The surface this antibody Fv covers lies around the redox-active cysteine motif of a thioredoxin from the PACMAD clade of grasses. It takes in an exposed tryptophan, the start of the helix that follows, and neighbouring loops where hydrophobic side chains sit among charged ones. The structures and binding effects described here may look convincing, but all are computed and none has been measured.

Target sequence: MASEEGQVIACHTKAEFESQMNKAKDAGKLVVIDFTASWCGPCRFIAPVFVELAKKFTNAIFLKVDVDELKEVAAEYKIEAMPSFIFIKNGNKVDTIVGARKEEILAKVEQHAATASA

Starting Fv: VH: QVHLVQSGAEVKEPGSSVTVSCKASGGTFRKDAISWVRQAPGQGLEWMGGIILVFEKITSAQRFQGRVTFTADESTTTVYMDLSSLRSDDTAVYYCARNVNFFGFYPNDDDDDDLNSWGQGTLVTVSS VL: EIVMTQSPATLSLSSGERATLSCRASRSVEPFLAWYQQKPGQAPRLLIYDASNRATGFSARFAGSGSGTEFTLTISSLQSEDSAIYYCQQLFDYHPYTFGQGTKVEIK

Here is the predicted structure of the unmutated complex.
């Protein structure tokens, strides 16, 4: 991927994942991580919503991690159900949503993407 | 096609334990999550919990906490439900079901996997 | 936990009539609602998943609709083989995945 603003970034290796996390931390940006699997129906249901959120909140980084592909990363975040959405600010987890909870995901993105100037 | 075959009926004494087996054939065992649902005579369906094989995660409904557990043996593609401290209101038919409902794993690749992959049921009768 | 409430408890209709079964969730379950058909002495069969997708092996006479908290199963022309108990189940909150209490459909 050449440009990643306004897109969901699929992380296929741990190095790619760590690179994106470091990039977001250095830029002071919110990270929202979608932990998913290709065989997960609720994950497929929510994926278009996540894509639209990435287009709308270009000041945040939206990552997708397949739990079968990146088992070590999924274990690090204690992922035990799918989809799971992890919200990271300044390298720290600030929120978690489990399930395809469309309204809650939107509300949490709005909440955490707000500027710190307030 | 996924087929689920359960162990046979059991008659148990109050206070004892029961193990119901559920052997899966067809499909990919690792992707399966096996749910357990029971139905007392003349009553509705009650979800008990299950095992999510990809995470090796057991989940149980709160009313069964401390009494039920689920295990899996990948070499035999068999899942087990163990229910302890049996009492008369545990008399029911116990079903295992492939967990298309648990993760919403739906056939989107046209292989026509049987979304109705339920075991035949195992009657557990708790006497006295 | 999310409580699923089905109505009516029993639906007694003539062959050929339209049957409408309701399922209400105590809070939003998005479209993650399944319907099951169970005939006496048999395991339940998945009929509808994700509120509106009909499972393989069921006639187009069966249709599911709804989202959020209100869901409907419709049988457009009731036939004798449709006599069964129908259950809804929410698959949104996995702790636990609750069933409705069932609606019995009878042919007069």
């Amino acid at each position: 991927m050449a440009s990643e603003e306004g897109q969901v970034i699929a992380c296929h290796t741990k190095a790619e994942f760590e690179s994106q996390m470091n990039k977001a931390k250095d830029a002071g940006k919110l990270v929202v991580i979608d932990f998913t699997a290709s065989w997960c129906g609720p994950c497929r249901f929510i994926a278009p919503v996540f894509v639209e959120l990435a287009k709308k909140f270009t000041n945040a980084i939206f990552l997708k991690v397949d739990v079968d592909e990146l088992k070590e990363v999924a274990a690090e975040y204690k992922i035990e159900a799918m989809p799971s959405f992890i919200f990271i600010k300044n390298g720290n987890k600030v929120d978690t949503i489990v399930g395809a909870r469309k309204e809650e995901i939107l509300a949490k993105v709005e909440q955490h993407a707000a500027t710190a100037s307030a | 096609q996924v087929h689920l075959v359960q162990s046979g009926a059991e008659v148990k004494e109050p206070g004892s334990s029961v193990t119901v087996s559920c052997k899966a054939s067809g499909g990919t065992f690792r992707k399966d999550a096996i749910s357990w649902v029971r139905q007392a005579p003349g009553q509705g369906l009650e979800w008990m919990g299950g095992i999510i094989l990809v995470f090796e995660k057991i989940t149980s409904a709160q009313r069964f906490q401390g009494r039920v557990t689920f295990t899996a043996d990948e070499s035999t593609t068999t899942v087990y439900m163990d229910l302890s401290s049996l009492r008369s209101d545990d008399t029911a038919v116990y079903y295992c079901a492939r967990n298309v409902n648990f993760f919403g794993f739906y056939p989107n690749d046209d292989d026509d996997d049987d979304l109705n992959s339920w075991g035949q049921g195992t009657l557990v009768t708790v006497s006295s | 936990e999310i409580v699923m409430t089905q109505s009516p408890a029993t639906l007694s209709l003539s062959s050929g009539e339209r049957a409408t079964l309701s399922c209400r969730a105590s809070r939003s379950v998005e479209p993650f609602l399944a319907w099951y058909q169970q005939k006496p002495g048999q395991a339940p069969r998945l009929l509808i998943y994700d509120a509106s997708n009909r499972a393989t092996g069921f006639s187009a006479r069966f249709a599911g609709s709804g989202s959020g908290t209100e869901f409907t199963l419709t049988i457009s022309s009731l036939q004798s083989e449709d006599s069964a108990i129908y259950y809804c189940q929410q698959l949104f909150d996995y702790h636990p995945y609750t069933f409705g209490q069932g609606t019995k459909v009878e042919i007069k």

Numbering runs sequentially along each chain and follows no antibody scheme.

We begin with heavy-chain F103Q/Y106N/P107D in CDR-H3, together with light-chain D93E in CDR-L3. The starting Fv cannot be placed reliably on the target, so the old residues have no contacts to assign. Predicted affinity is much higher, and this variant becomes the current lead. The Fv now settles into a defined position, with heavy-chain Q103 grazing target W39 and light-chain E93 grazing target R101. Heavy-chain N106 and D107 make no lasting contact. A more polar CDR-H3 may adopt a shape that fits the site, but the four mutations cannot be separated here.

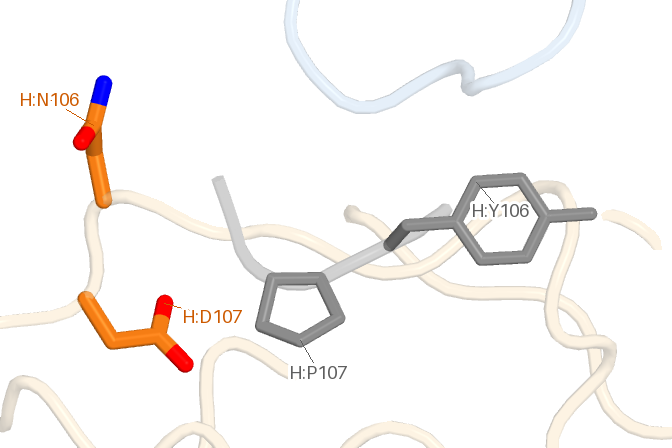
Heavy-chain Y106N/P107D in the superimposed designs, with old side chains gray and new ones orange; target residues, blue in the close-ups, are too distant to appear. The close-ups each come from a single predicted structure, whose polar contacts are dashed; the text counts only contacts that most of the models share.

Next comes heavy-chain K31N/V54I/N101Q. K31 and V54 both rest against target W39, while N101 lies on target P42 and forms a backbone-to-backbone hydrogen bond with target G41. Computed binding goes down, so the lead stays. The new residues keep all these contacts, and heavy-chain R30 even moves away from the like charge of target K71. The contacts therefore do not explain the loss.

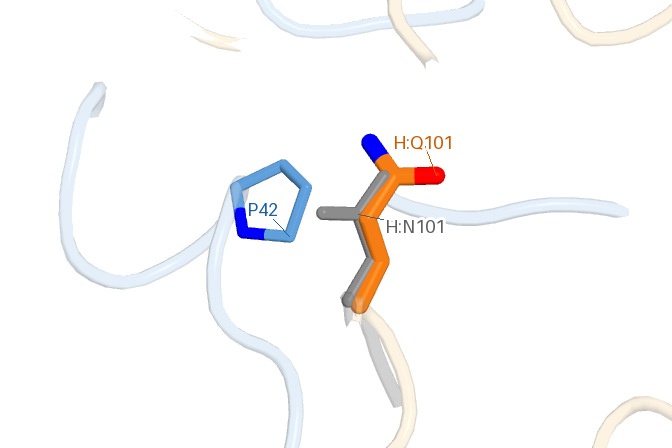
Heavy-chain N101Q beside target P42.

Heavy-chain I52V/V54F/F55W is paired with light-chain F32N. In CDR-H2, I52 touches target A81, V54 touches target W39, and F55 nestles among target V67, I79, E80, A81 and M82. Light-chain F32 covers target P42, F45 and A100. Predicted binding is sharply reduced, and no dependable complex emerges. Larger rings may crowd the CDR-H2 contact, and asparagine is a poor match for a nonpolar patch, though no one mutation can be blamed.

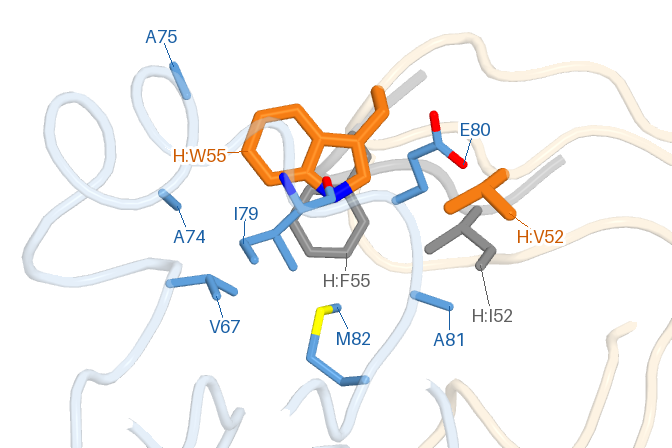
Heavy-chain F55W/I52V with target V67 and the I79 to M82 loop.

Another variant combines heavy-chain D32Y/Q103F with light-chain Y97W. Heavy-chain D32 and Q103 only brush target W39, and light-chain Y97 has no persistent partner. The combination is predicted to be very damaging, leaving the Fv without a well-defined position. All three mutations add aromatic bulk, which these peripheral positions may not accommodate together.

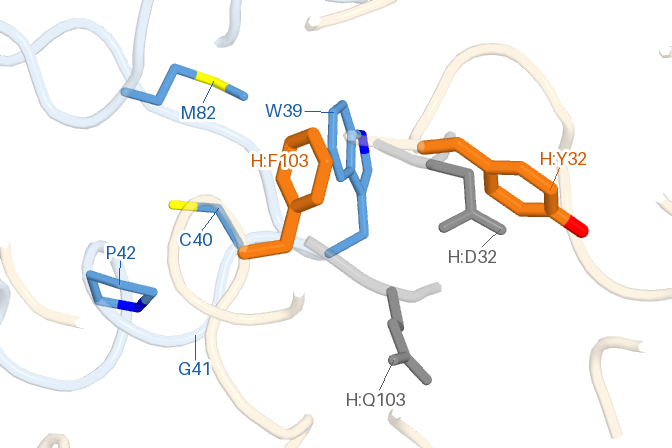
Heavy-chain Q103F/D32Y in the superimposed designs, near target W39, C40, G41, P42 and M82.

Heavy-chain I52L/F102L then comes with light-chain E30D. Heavy-chain I52 sits on target A81, and F102 lies against target W39, C40 and M82. Light-chain E30 skims target A100, K102 and E103. Predicted affinity is far lower, and the placement is again uncertain. These mutations look conservative, but leucine branches differently from isoleucine and lacks the flat face of phenylalanine. Either difference could spoil a close fit, and the shorter acid may also contribute.

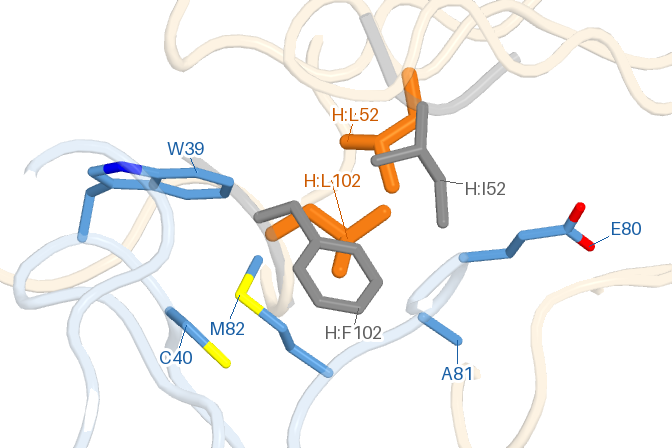
Heavy-chain I52L/F102L with target W39, C40, E80, A81 and M82.

Heavy-chain D32S alters just one residue, the CDR-H1 aspartate at the edge of target W39. Predicted binding is improved, and the mutation is carried forward. Serine touches the tryptophan just as lightly. Heavy-chain R30 is no longer close to target K71, but that also happened with K31N/V54I/N101Q, so it is an incomplete explanation. Possibly a neutral residue is easier than a carboxylate to accommodate at this rim.

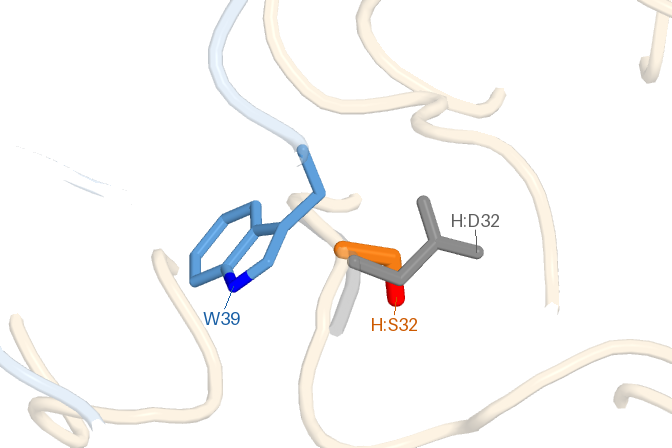
Heavy-chain D32S next to target W39.

On this background, heavy-chain Q103F is tested alone, replacing the glutamine that grazes target W39 with the original phenylalanine. Computed binding goes down steeply, and the glutamine is kept. The ring finds no stable partner, and its neighbours lose contacts too. Heavy-chain N101 gives up both its hydrogen bond to target G41 and its contact with P42, heavy-chain F102 leaves target C40, and heavy-chain R30 approaches target K71 again. Position 103 seems to govern how CDR-H3 sits on the active site, which suggests that F103Q contributed to the first gain.

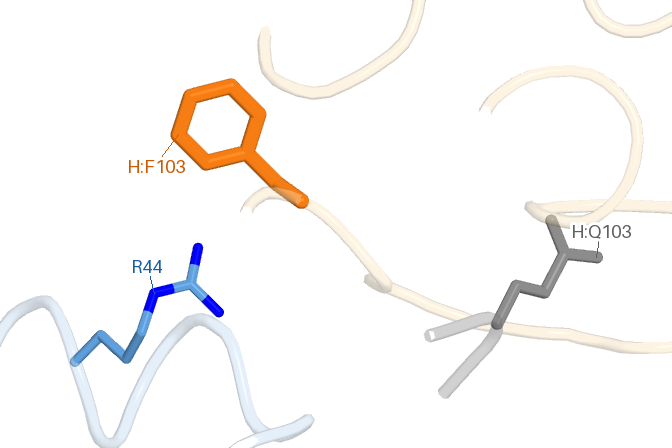
Heavy-chain Q103F near target R44, with the two designs superimposed.

Heavy-chain K57T replaces a CDR-H2 lysine that lies along target E80 and forms a salt bridge with it. Predicted binding is essentially unchanged, and the lead retains its lysine. Threonine still touches E80 and hydrogen-bonds to its backbone. One polar interaction apparently substitutes for the other, as is plausible where water competes for a surface salt bridge.

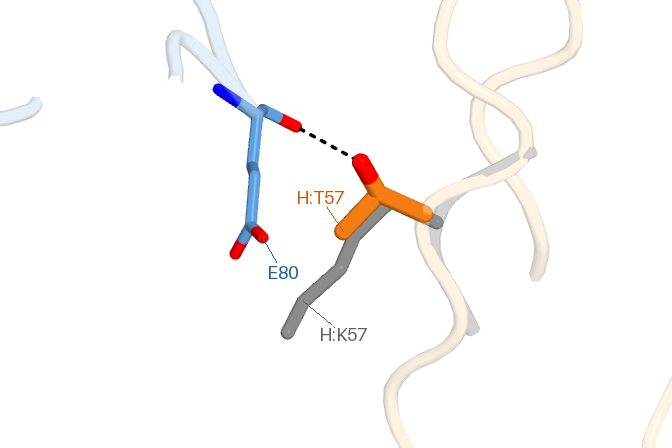
Heavy-chain K57T against target E80.

In heavy-chain S32L/F102Y/D109S, the outgoing S32 is barely in reach of target W39, F102 contacts target W39 and C40, and D109 makes no regular contact. The set is predicted to be advantageous and becomes the current lead. Y102 lies against target W39 and M82 and hydrogen-bonds to the M82 backbone, while heavy-chain Q103 gains a hydrogen bond to target R44. Neither L32 nor S109 steadily touches the target. Tyrosine is an appealing explanation, since it keeps the ring and adds a hydroxyl that can satisfy an exposed peptide group, but the other two mutations may share in the gain.

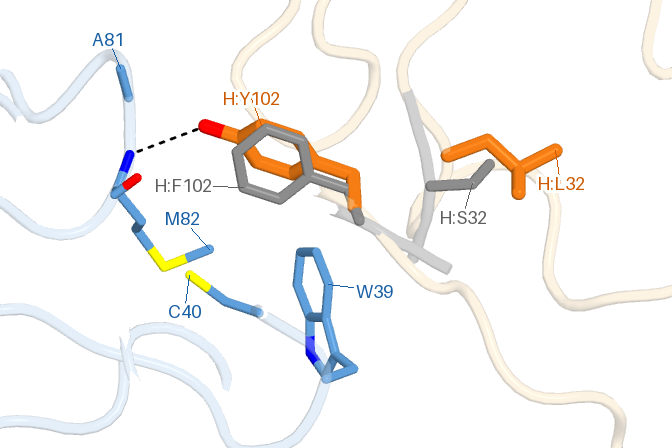
Heavy-chain F102Y/S32L with target W39, C40, A81 and M82.

Heavy-chain Y102W exchanges that tyrosine, with its contacts to target W39 and M82 and its hydrogen bond, for a larger aromatic. Predicted affinity is lower, so tyrosine stays. Tryptophan still reaches both target residues, but the bond to the M82 backbone disappears. This supports the idea that a well-placed hydroxyl is worth more here than additional ring surface.

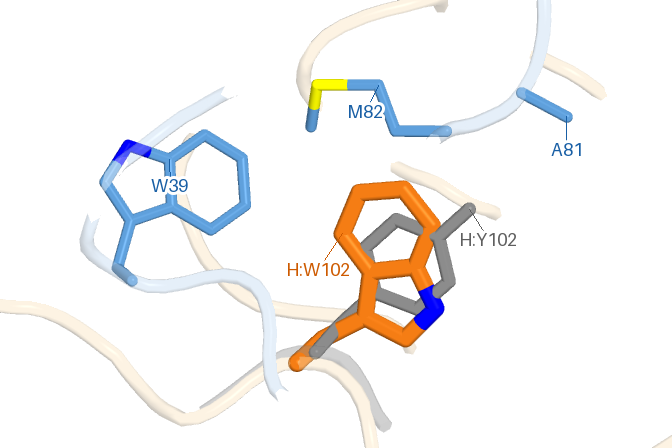
Heavy-chain Y102W with target W39, A81 and M82.

Over in CDR-L1, light-chain F32I replaces the ring that spans target P42, F45 and A100. Predicted binding is reduced, and the lead is unaltered. Isoleucine holds on to P42 and F45 but no longer contacts A100. Hydrophobicity alone seems insufficient, because the side chain also needs the reach to cover the patch.

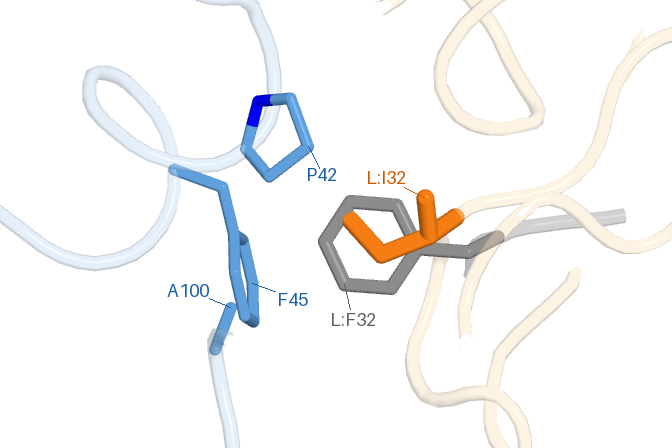
Light-chain F32I facing target P42, F45 and A100.

Light-chain F32P puts proline in place of the same phenylalanine, with its three target partners. Computed binding goes down by a wide margin. Of those partners only P42 remains. Heavy-chain G104 picks up a backbone hydrogen bond with target W39 and heavy-chain F105 meets target R44, but these evidently do not compensate. From phenylalanine to isoleucine to proline, predicted binding follows coverage of the patch, although proline may also distort the loop.

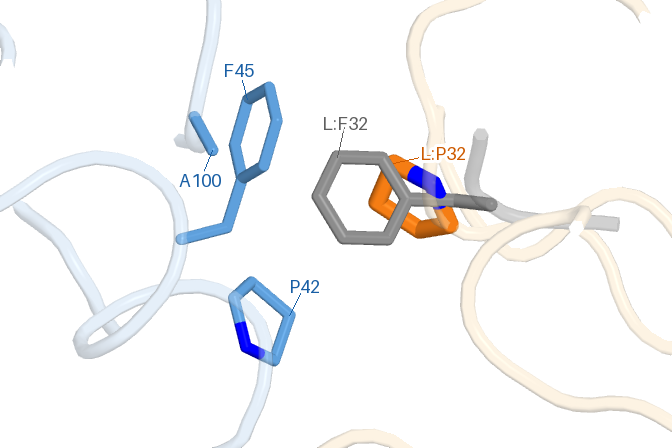
Light-chain F32P facing target P42, F45 and A100.

Heavy-chain K57R/Y102W/F105S is combined with light-chain F32D. In the lead, heavy-chain K57 pairs with target E80, Y102 engages target W39 and M82, and F105 has no consistent contact. Light-chain F32 occupies the patch at target P42, F45 and A100. The variant is predicted to be severely damaging, and its complex cannot be modelled with confidence. Y102W was already unfavourable alone, and putting a carboxylate against nonpolar surface probably compounds the loss. The effects of K57R and F105S remain unknown.

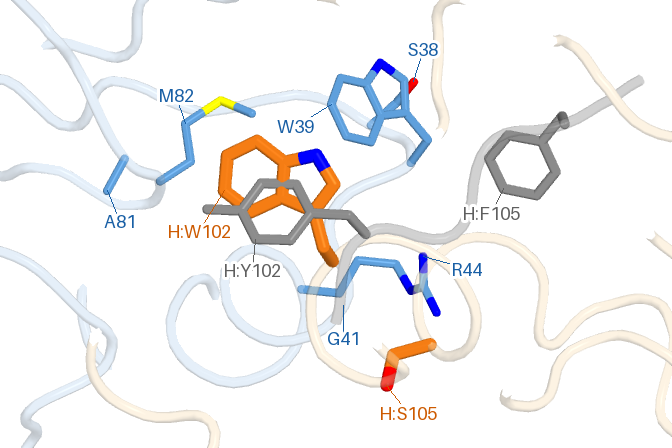
Heavy-chain Y102W/F105S with target S38, W39, G41, R44, A81 and M82.

Heavy-chain F55W appears again, now with light-chain F32V/Y94L. Heavy-chain F55 sits between target V67 and the I79 to M82 loop, light-chain F32 lies over target P42, F45 and A100, and light-chain Y94 has no fixed partner. Predicted affinity is much lower, with no reliable binding position. Valine probably covers too little of the patch, as isoleucine did. Tryptophan may be too large for heavy-chain position 55, but both variants carrying it also lose light-chain F32, so that remains unproven.

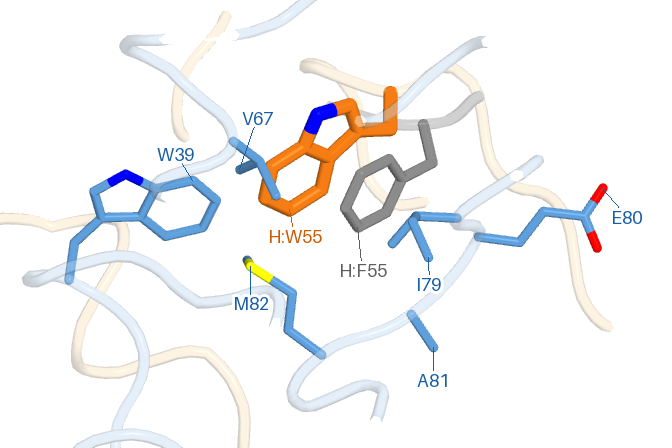
Heavy-chain F55W in the superimposed designs, with target W39, V67 and I79 to M82.

Light-chain H95P changes a CDR-L3 histidine that makes no sustained contact with the target. Computed binding goes up, and the proline is adopted. It makes no sustained contact either, so the interface offers no direct explanation. Proline is common in this part of kappa light chains and may steady the loop that presents light-chain F92 and E93 to target R101.

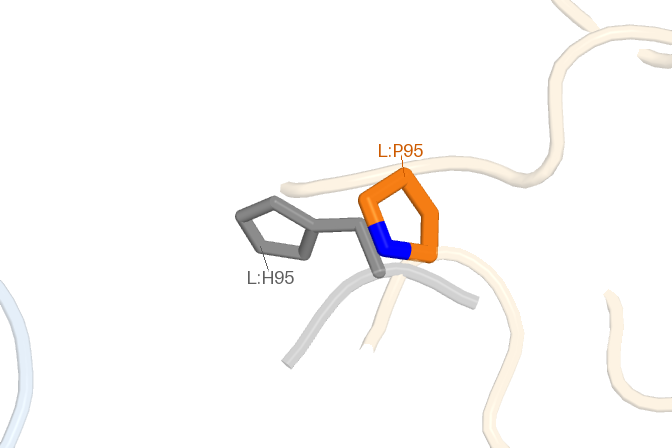
Light-chain H95P, with no target residue near enough to be drawn.

This variant is the best of the run, with a confidently modelled interface and far higher predicted affinity than the starting Fv. It carries heavy-chain D32L/F102Y/F103Q/Y106N/P107D/D109S and light-chain D93E/H95P.

Final Fv: VH: QVHLVQSGAEVKEPGSSVTVSCKASGGTFRKLAISWVRQAPGQGLEWMGGIILVFEKITSAQRFQGRVTFTADESTTTVYMDLSSLRSDDTAVYYCARNVNYQGFNDNSDDDDDLNSWGQGTLVTVSS VL: EIVMTQSPATLSLSSGERATLSCRASRSVEPFLAWYQQKPGQAPRLLIYDASNRATGFSARFAGSGSGTEFTLTISSLQSEDSAIYYCQQLFEYPPYTFGQGTKVEIK

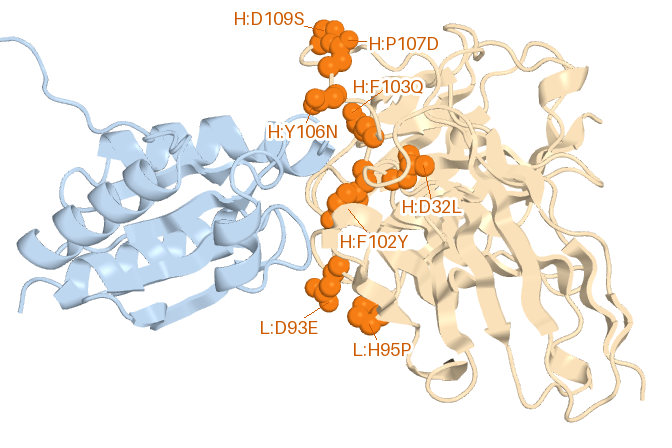
The final complex, with the target pale blue, the Fv pale orange and the side chains that differ from the start as orange spheres.

For this target, the predictions favor aromatic side chains on three neighbouring patches. Heavy-chain position 102 does best as tyrosine, lying against target W39 and M82 and bonding to the M82 backbone. Light-chain 32 needs the reach of phenylalanine across target P42, F45 and A100. Heavy-chain F55 fits between target V67 and the I79 to M82 loop, flanked by I52 on target A81 and V54 on target W39, although these three were never varied alone.

Polar groups complete the modelled interface. Heavy-chain N101 and Q103 pair their backbones with target G41 and W39, and Q103 also bonds to target R44. At the rim, light-chain E93 forms a salt bridge with target R101, and heavy-chain R30 forms one with target D68 despite the nearby like charge of target K71. Heavy-chain 57 can meet target E80 with either lysine or threonine. Beyond the main contacts, the predictions favor a neutral residue over aspartate at heavy-chain 32 and proline at light-chain 95. They argue against phenylalanine at heavy-chain 103, tryptophan at heavy-chain 102, smaller residues at light-chain 32, and changing several closely fitted positions at once.